Client: The target is an archaeal HNH endonuclease: MSCYHLIKIKKSTNPDKKLMAIFEDCHTDRRKTVHFGAAGMSDYTIHKDPERKKRYMTRHKSRENWRDPTSAGALSRWILWNKPGLRASIADYKKRFNL

The starting nanobody is: QVQLQESGGGLVQAGGSLRLSCAASGRTFDILAMGWFRQAPGTEREFVAAIAVRSGRTYYADSVKGRFTISIDKAKNTVYLQMNSLKPEDTAVYYCAALTLPDDLQLTAYWGQGTQVTVSS

Predicted structure:
């Protein structure tokens, strides 16, 4: 697995996405930007519904690599489908992946 | 910081149509998405439809696909829900929602007071 530093998480410049994460390669200073979270109203930080979170996790777990912190699936899982609050989810994401 | 005003609810026969409107005012610059939820007595509020304000991309609950259409007039900060082929199970209070995401990432949902839709058989 490649090494990356998390530079920041901010509003996405992609009109179909909520957020983007900007990473920097530990070795080359090259940057990687990952847009994530559909710009709809169905994620856990909005509805706080455990059953919708459970259905999301069932649909996505087998299709996505939630252990790769730079994947769009992992970013969505741990930032938008983790805790009811966005700030708390970002903090947990950083702690979970030592970022 | 965002106020939402719904209108257009009422009583309609099964098979009929209604159009809901929701006007947003206040600090509308950071609105990322607008949409509709509904709640029938004794149930939890459920998602109906949403539209991403910048792209116009739409999202629907399976129970309303093909019958309901969400649209937006960006100049008026107003979202519409066209409800066709209405069924008694569509009876609920319909709530407009706006999701804001400012630069400091304080993701916030704002809710209207709701408008009643009643579909009689």
């Amino acid at each position: 697995m490649s090494c990356y530093h998390l530079i920041k998480i901010k509003k996405s410049t992609n009109p179909d996405k909520k957020l983007m994460a900007i990473f920097e390669d530990c070795h080359t200073d090259r940057r990687k930007t990952v847009h994530f979270g559909a710009a709809g109203m169905s994620d856990y930080t909005i509805h706080k519904d455990p059953e919708r979170k459970k259905r999301y996790m069932t649909r996505h777990k087998s299709r996505e690599n939630w252990r790769d912190p730079t994947s769009a699936g992992a970013l969505s899982r741990w930032i938008l489908w983790n805790k009811p609050g966005l700030r708390a989810s970002i903090a947990d994401y950083k702690k979970r992946f030592n970022l | 910081q965002v106020q939402l005003q719904e209108s257009g609810g009422g009583l309609v026969q099964a098979g009929g149509s209604l159009r809901l409107s929701c006007a947003a005012s206040g600090r509308t610059f950071d609105i990322l998405a607008m949409g509709w939820f509904r709640q029938a007595p004794g149930t939890e509020r459920e998602f109906v439809a949403a539209i991403a304000v910048r792209s116009g991309r739409t999202y629907y609950a399976d129970s309303v696909k093909g019958r309901f259409t969400i649209s937006i007039d960006k100049a008026k900060n107003t979202v519409y829900l066209q409800m066709n082929s209405l069924k008694p199970e569509d009876t609920a209070v319909y709530y407009c929602a706006a999701l804001t995401l400012p630069d400091d990432l304080q993701l916030t949902a704002y809710w209207g007071q709701g408008t009643q839709v009643t579909v009689s058989s």

Consultant: All structures and binding changes discussed here are computed predictions, not experimental measurements.

Client: The first variant makes L99Y, T100V and L107I in the binder's CDR3. How does it fare?

Consultant: Beforehand, Leu99 rests against target Ile46 and Leu107 against target Leu86, while Thr100 has no steady partner. The variant ranks higher and becomes the working design. Tyr99 spans target Met41, Ser42 and Ile46, Ile107 meets both Ile46 and Leu86, and Val100 stays unengaged. Binder Tyr59 gains contact with target Met41 as Ala50 loses it, and binder Leu105 leaves target Ile9 and Lys10. Broader coverage of a largely hydrophobic patch probably helps, though no single edit can take the credit.

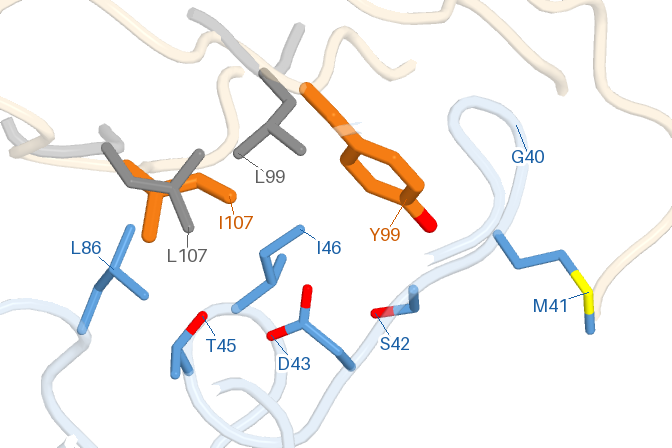
L99Y and L107I near target Met41, Ser42, Ile46 and Leu86, with old side chains gray, new ones orange and target residues blue. Only one of the repeated predictions is pictured each time, with dashes for its possible hydrogen bonds; the text goes by what most predictions agree on, which may be fewer bonds.

Client: What about A33R in CDR1, with D104E and I107L in CDR3?

Consultant: Ala33 sits against target Gly40, Asp104 grazes target Arg87, and Ile107 contacts target Ile46 and Leu86. Predicted binding is far weaker, so the edits are dropped. The variant cannot be placed reliably on the target, leaving its contacts unknown. One possibility is that arginine cannot fit where a small alanine approaches the target so closely.

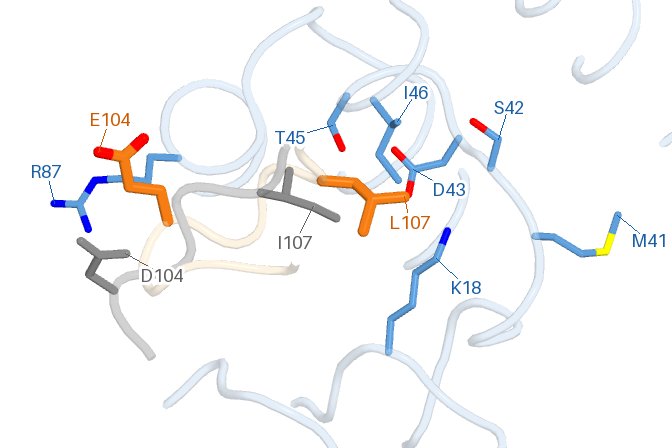
I107L and D104E laid onto the earlier design's pose, near target Ile46 and Arg87.

Client: And S55H alone, in CDR2?

Consultant: Ser55 lies against target Pro15 and hydrogen-bonds to target Asp16. This variant ranks far lower, and serine stays. No dependable bound arrangement emerges, but the loss belongs to this one edit. A histidine ring is probably too bulky to replace a small hydroxyl beside that target loop.

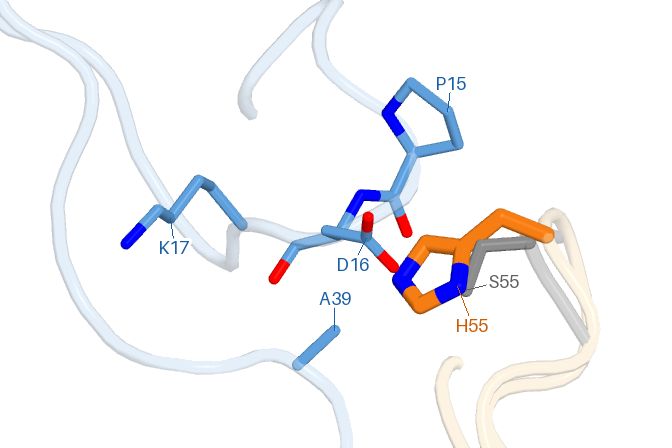
S55H laid onto the earlier design's pose, beside target Pro15 and Asp16.

Client: How does R57N in CDR2 do together with I107F?

Consultant: Arg57 only brushes target Asp16, while Ile107 lies against target Ile46 and Leu86. The pair ranks far lower and is set aside. Asn57 now hydrogen-bonds to Asp16, and Phe107 keeps the old partners and adds target Lys18, which binder Leu101 no longer touches. The ring may be displacing a useful neighbor, so added contacts need not mean a better fit.

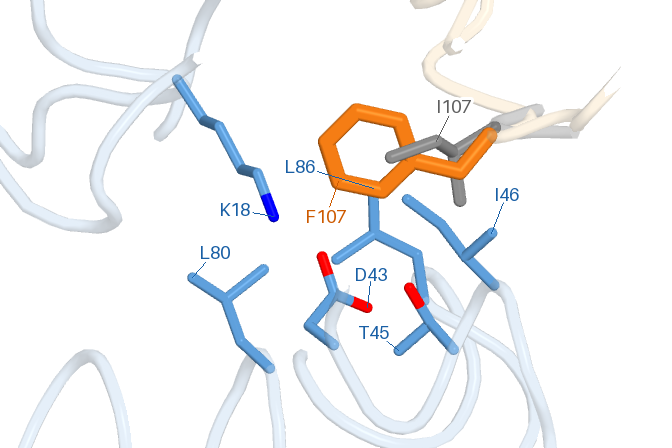
I107F among target Lys18, Ile46 and Leu86.

Client: Suppose A33R is paired with Y99F?

Consultant: Ala33 touches target Gly40, and Tyr99 covers target Met41, Ser42 and Ile46. Binding is predicted to be much weaker, and neither edit is kept. There is no trustworthy complex to inspect. Both variants containing Arg33 fare badly, which casts suspicion on it, though losing the tyrosine hydroxyl could also matter.

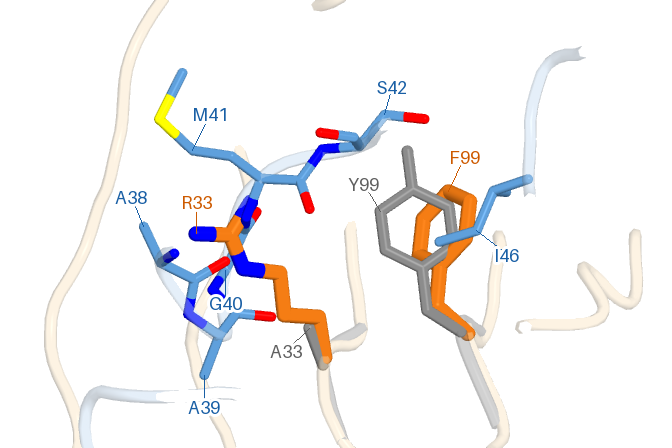
A33R and Y99F laid onto the earlier design's pose, near target Gly40, Met41, Ser42 and Ile46.

Client: What does Q106Y do in CDR3?

Consultant: Gln106 leans on Arg87, in a target helix. With tyrosine, predicted binding is stronger, and the edit joins the working design. Tyr106 keeps that contact and adds a hydrogen bond to Arg87. Tyrosine plausibly suits an arginine because it offers both a flat surface and a polar tip.

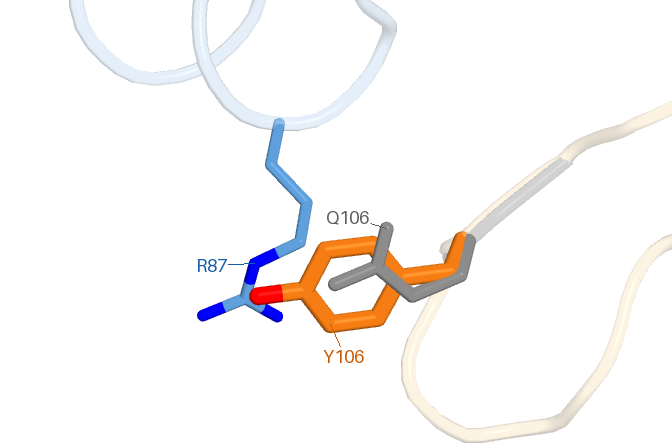
Q106Y beside target Arg87.

Client: What happens with R57N plus L101F in CDR3?

Consultant: Arg57 lightly touches target Asp16. Leu101 nestles among target Lys11, Lys18 and Leu19, with a backbone hydrogen bond to Lys11. The variant ranks far lower, so the working design stands. Its binding geometry is too uncertain to read. Phenylalanine may be too broad for the leucine's niche, but R57N also appeared in an earlier poor variant and could contribute.

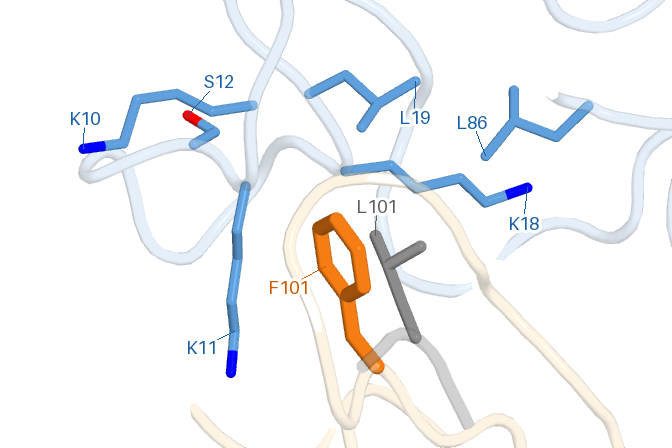
L101F among target Lys11, Lys18 and Leu19.

Client: And the neighboring CDR3 edit, P102T?

Consultant: Pro102 makes only glancing contact with target Lys11. Threonine ranks higher and is carried forward. Its own contact is just as faint, but binder Asp103 now lies against Lys11, its salt-bridge partner. Removing proline's backbone constraint may let the loop settle more closely onto the target.

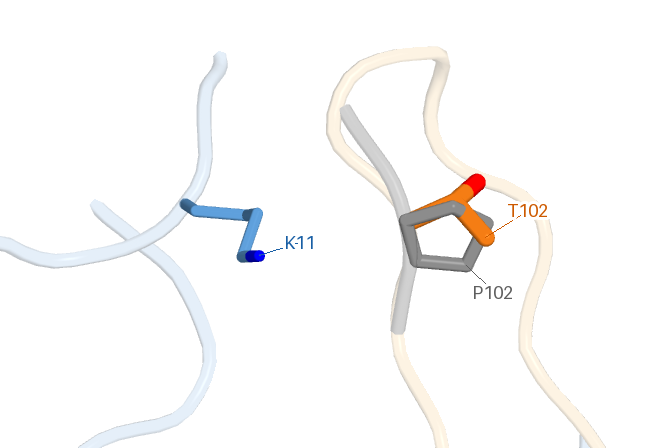
P102T near target Lys11.

Client: How about L32T in CDR1, with Y106L and I107Y?

Consultant: Leu32 contacts target Lys18, Tyr106 rests on target Arg87, and Ile107 now meets target Thr45, Ile46 and Leu86. Predicted binding becomes far weaker, and all three edits are discarded. Thr32 just skims target Ala39, while Leu106 still touches Arg87. Tyr107 hydrogen-bonds to target Lys18 and Asp43 and retains Ile46 and Leu86. However, binder Tyr99, Leu101 and Asp103 lose their packing against target Met41, Lys18 and Lys11, respectively. As with Phe107, a ring here may disrupt the surrounding fit, although the other edits cloud the picture.

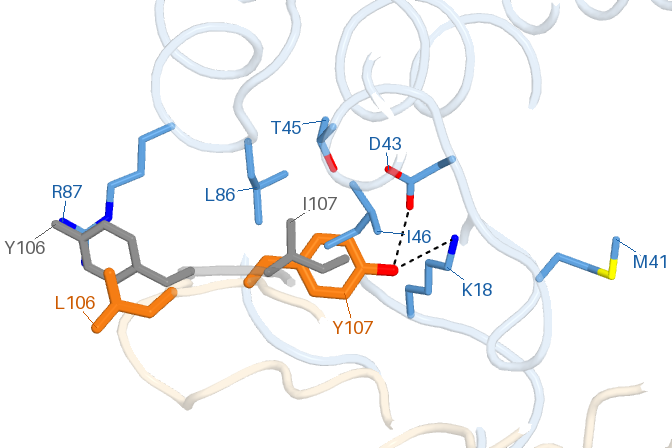
I107Y and Y106L near target Lys18, Asp43, Ile46, Leu86 and Arg87.

Client: What comes of T108S in CDR3?

Consultant: Thr108 has no lasting contact with the target. The ranking is essentially unchanged, and the working design keeps threonine. Serine finds no partner either, so the missing methyl group probably matters little to the interface.

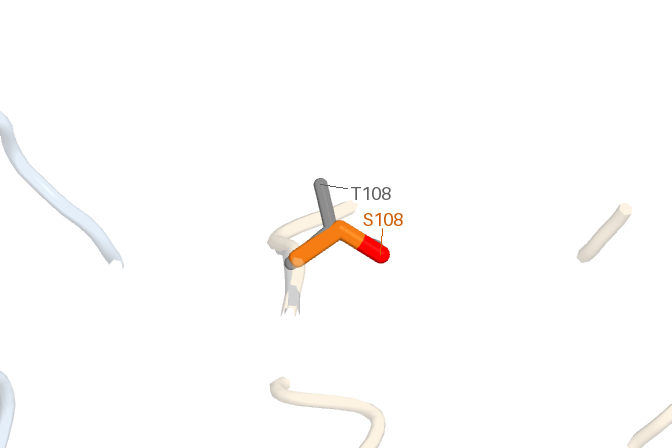
T108S, with no target residue close enough to be drawn.

Client: And L32D by itself?

Consultant: Leu32 lies against target Lys18. The variant ranks lower, so leucine remains. Asp32 forms a salt bridge with target Lys11 instead, while binder Tyr99 loses target Met41 and binder Asp103 no longer nestles against Lys11. That lysine already pairs with binder Asp30 and Asp103, so another carboxylate probably adds too little to repay the lost packing.

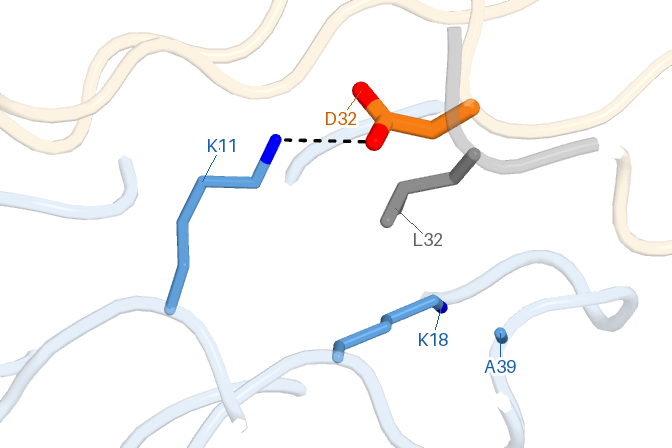
L32D near target Lys11, Lys18 and Ala39.

Client: What if CDR3 takes Y99L, L105V and I107L?

Consultant: Tyr99 covers target Met41, Ser42 and Ile46, Leu105 is back against target Ile9 and Lys10, and Ile107 meets target Thr45, Ile46 and Leu86. This combination ranks far lower and is not adopted. No reliable complex is predicted. It reverses two of the earliest edits and shortens the side chain facing a target strand, suggesting that hydrophobic residues here also need suitable reach and shape.

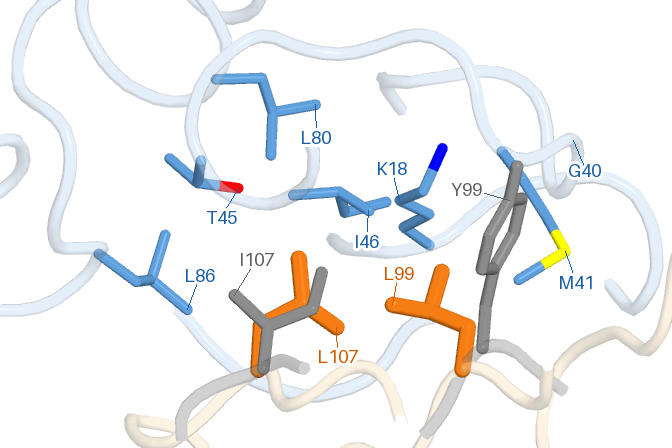
Y99L and I107L near target Met41, Thr45, Ile46 and Leu86.

Client: How do Y99F, D103E and I107Q compare?

Consultant: Tyr99 and Ile107 start with those same partners, and Asp103 lies against target Lys11 in a salt bridge. Predicted binding is weaker, leaving the working design as it is. Phe99 and Glu103 preserve their predecessors' contacts. Gln107 hydrogen-bonds to target Asp43 and Thr45 and still touches Ile46, but gives up Leu86. Trading hydrophobic contact for polar bonds that compete with water may be the cost, though that edit is not isolated.

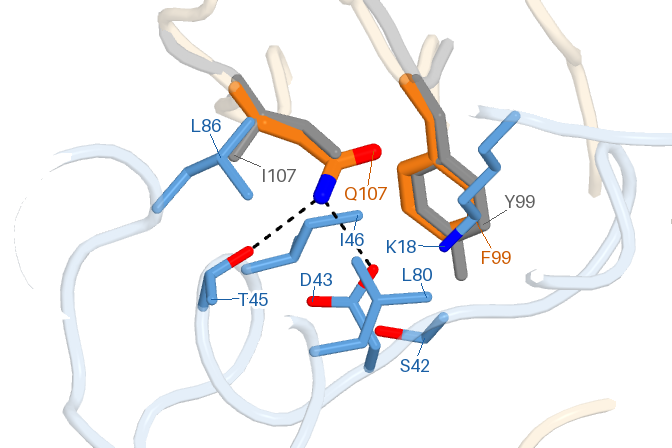
I107Q and Y99F near target Ser42, Asp43, Thr45, Ile46 and Leu86.

Client: What about D30S and L32D in CDR1, along with L105A?

Consultant: Asp30 forms a salt bridge with target Lys11, Leu32 touches target Lys18, and Leu105 covers target Ile9 and Lys10. The variant ranks much lower and is left behind. Its position on the target is unresolved. Removing a charge partner and two leucine side chains at once probably strips away too much support, and L32D is already unfavorable alone.

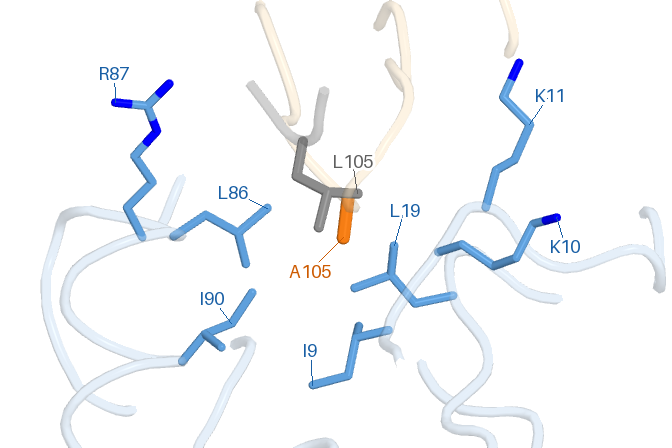
L105A near target Ile9, Lys10 and Leu86.

Client: And F29S in CDR1 with A50T in CDR2?

Consultant: Phe29 has no regular target partner, and Ala50 scarcely reaches target Gly40. Predicted binding is stronger, so both edits enter the working design. Ser29 remains unengaged, but Thr50 hydrogen-bonds to the backbone of Gly40, and binder Ser55 gains packing against target Asp16. Glycine offers little besides backbone, so a short hydroxyl side chain is a plausible match, though F29S could contribute indirectly.

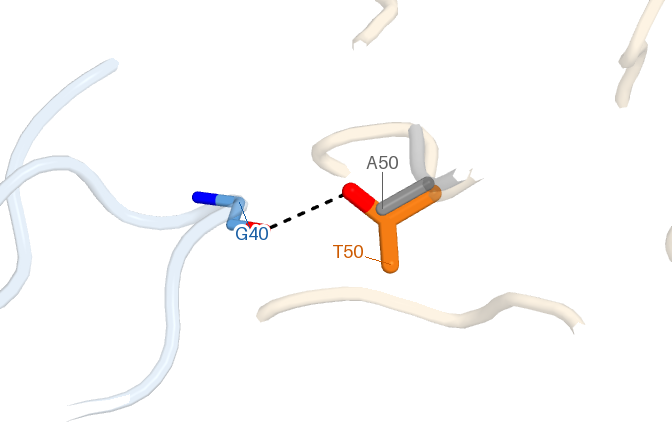
A50T beside target Gly40.

Client: What do L101M and D104G do in CDR3?

Consultant: Leu101 sits among target Lys11, Lys18 and Leu19, with its backbone hydrogen bond to Lys11, and Asp104 makes a backbone hydrogen bond to target Arg87. The pair ranks far lower and is not kept. Met101 and Gly104 retain all those contacts, and the only loss is between binder Ile107 and target Thr45. The contacts do not explain so large a drop; extra flexibility is one possibility.

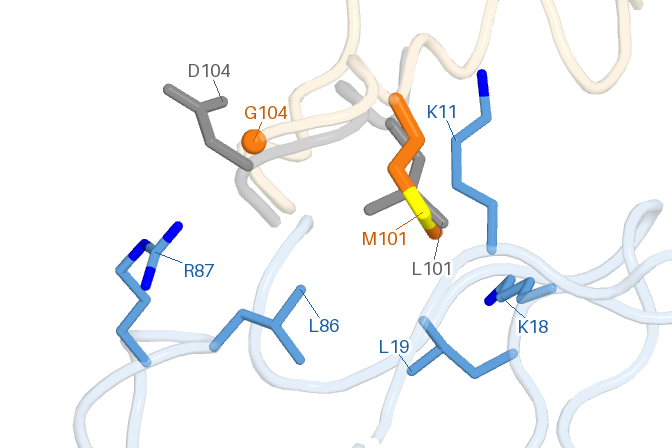
L101M and D104G near target Lys11, Lys18, Leu19 and Arg87.

Client: Which design is best overall?

Consultant: The working design carrying F29S, A50T, L99Y, T100V, P102T, Q106Y and L107I. It ranks far higher than the start, and its interface is predicted with confidence.

Its sequence is: QVQLQESGGGLVQAGGSLRLSCAASGRTSDILAMGWFRQAPGTEREFVATIAVRSGRTYYADSVKGRFTISIDKAKNTVYLQMNSLKPEDTAVYYCAAYVLTDDLYITAYWGQGTQVTVSS

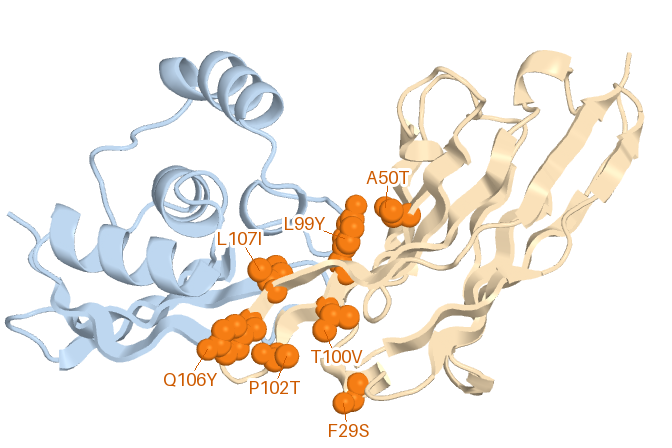
The whole final complex, with the target pale blue, the binder pale orange and side chains that differ from the start as orange spheres.

Client: So what does this target want from a binder?

Consultant: The predictions favor a CDR3 with closely fitted hydrophobic and aromatic side chains. Tyr99 covers target Met41, Ser42 and Ile46, and Ile107 fits against target Thr45, Ile46 and Leu86. Leu101 and Leu105 lie on the target's strands, and Tyr106 rests on target Arg87. Threonine is preferred to proline at binder position 102.

Target Lys11 is met by acidic Asp30 and Asp103, whereas target Lys18 is met by nonpolar Leu32 and Leu101. Beside the target's loops, small residues are favored: Ala33 and Thr50 at target Gly40, and Ser55 at target Pro15 and Asp16. Around them, binder Arg54 bonds to the backbone of target Ser12 and Asn14, Arg57 pairs with target Asp16, and Tyr59 covers target Gly40 and Met41.

In the binder, the predictions argue most directly against histidine at 55 and aspartate at 32. With less certainty, because the edits come in groups, they disfavor arginine at 33, asparagine at 57, replacing Leu101, shortening Leu105, and aromatic or polar residues at 107. New hydrogen bonds and salt bridges tend to be favored only when the existing packing survives.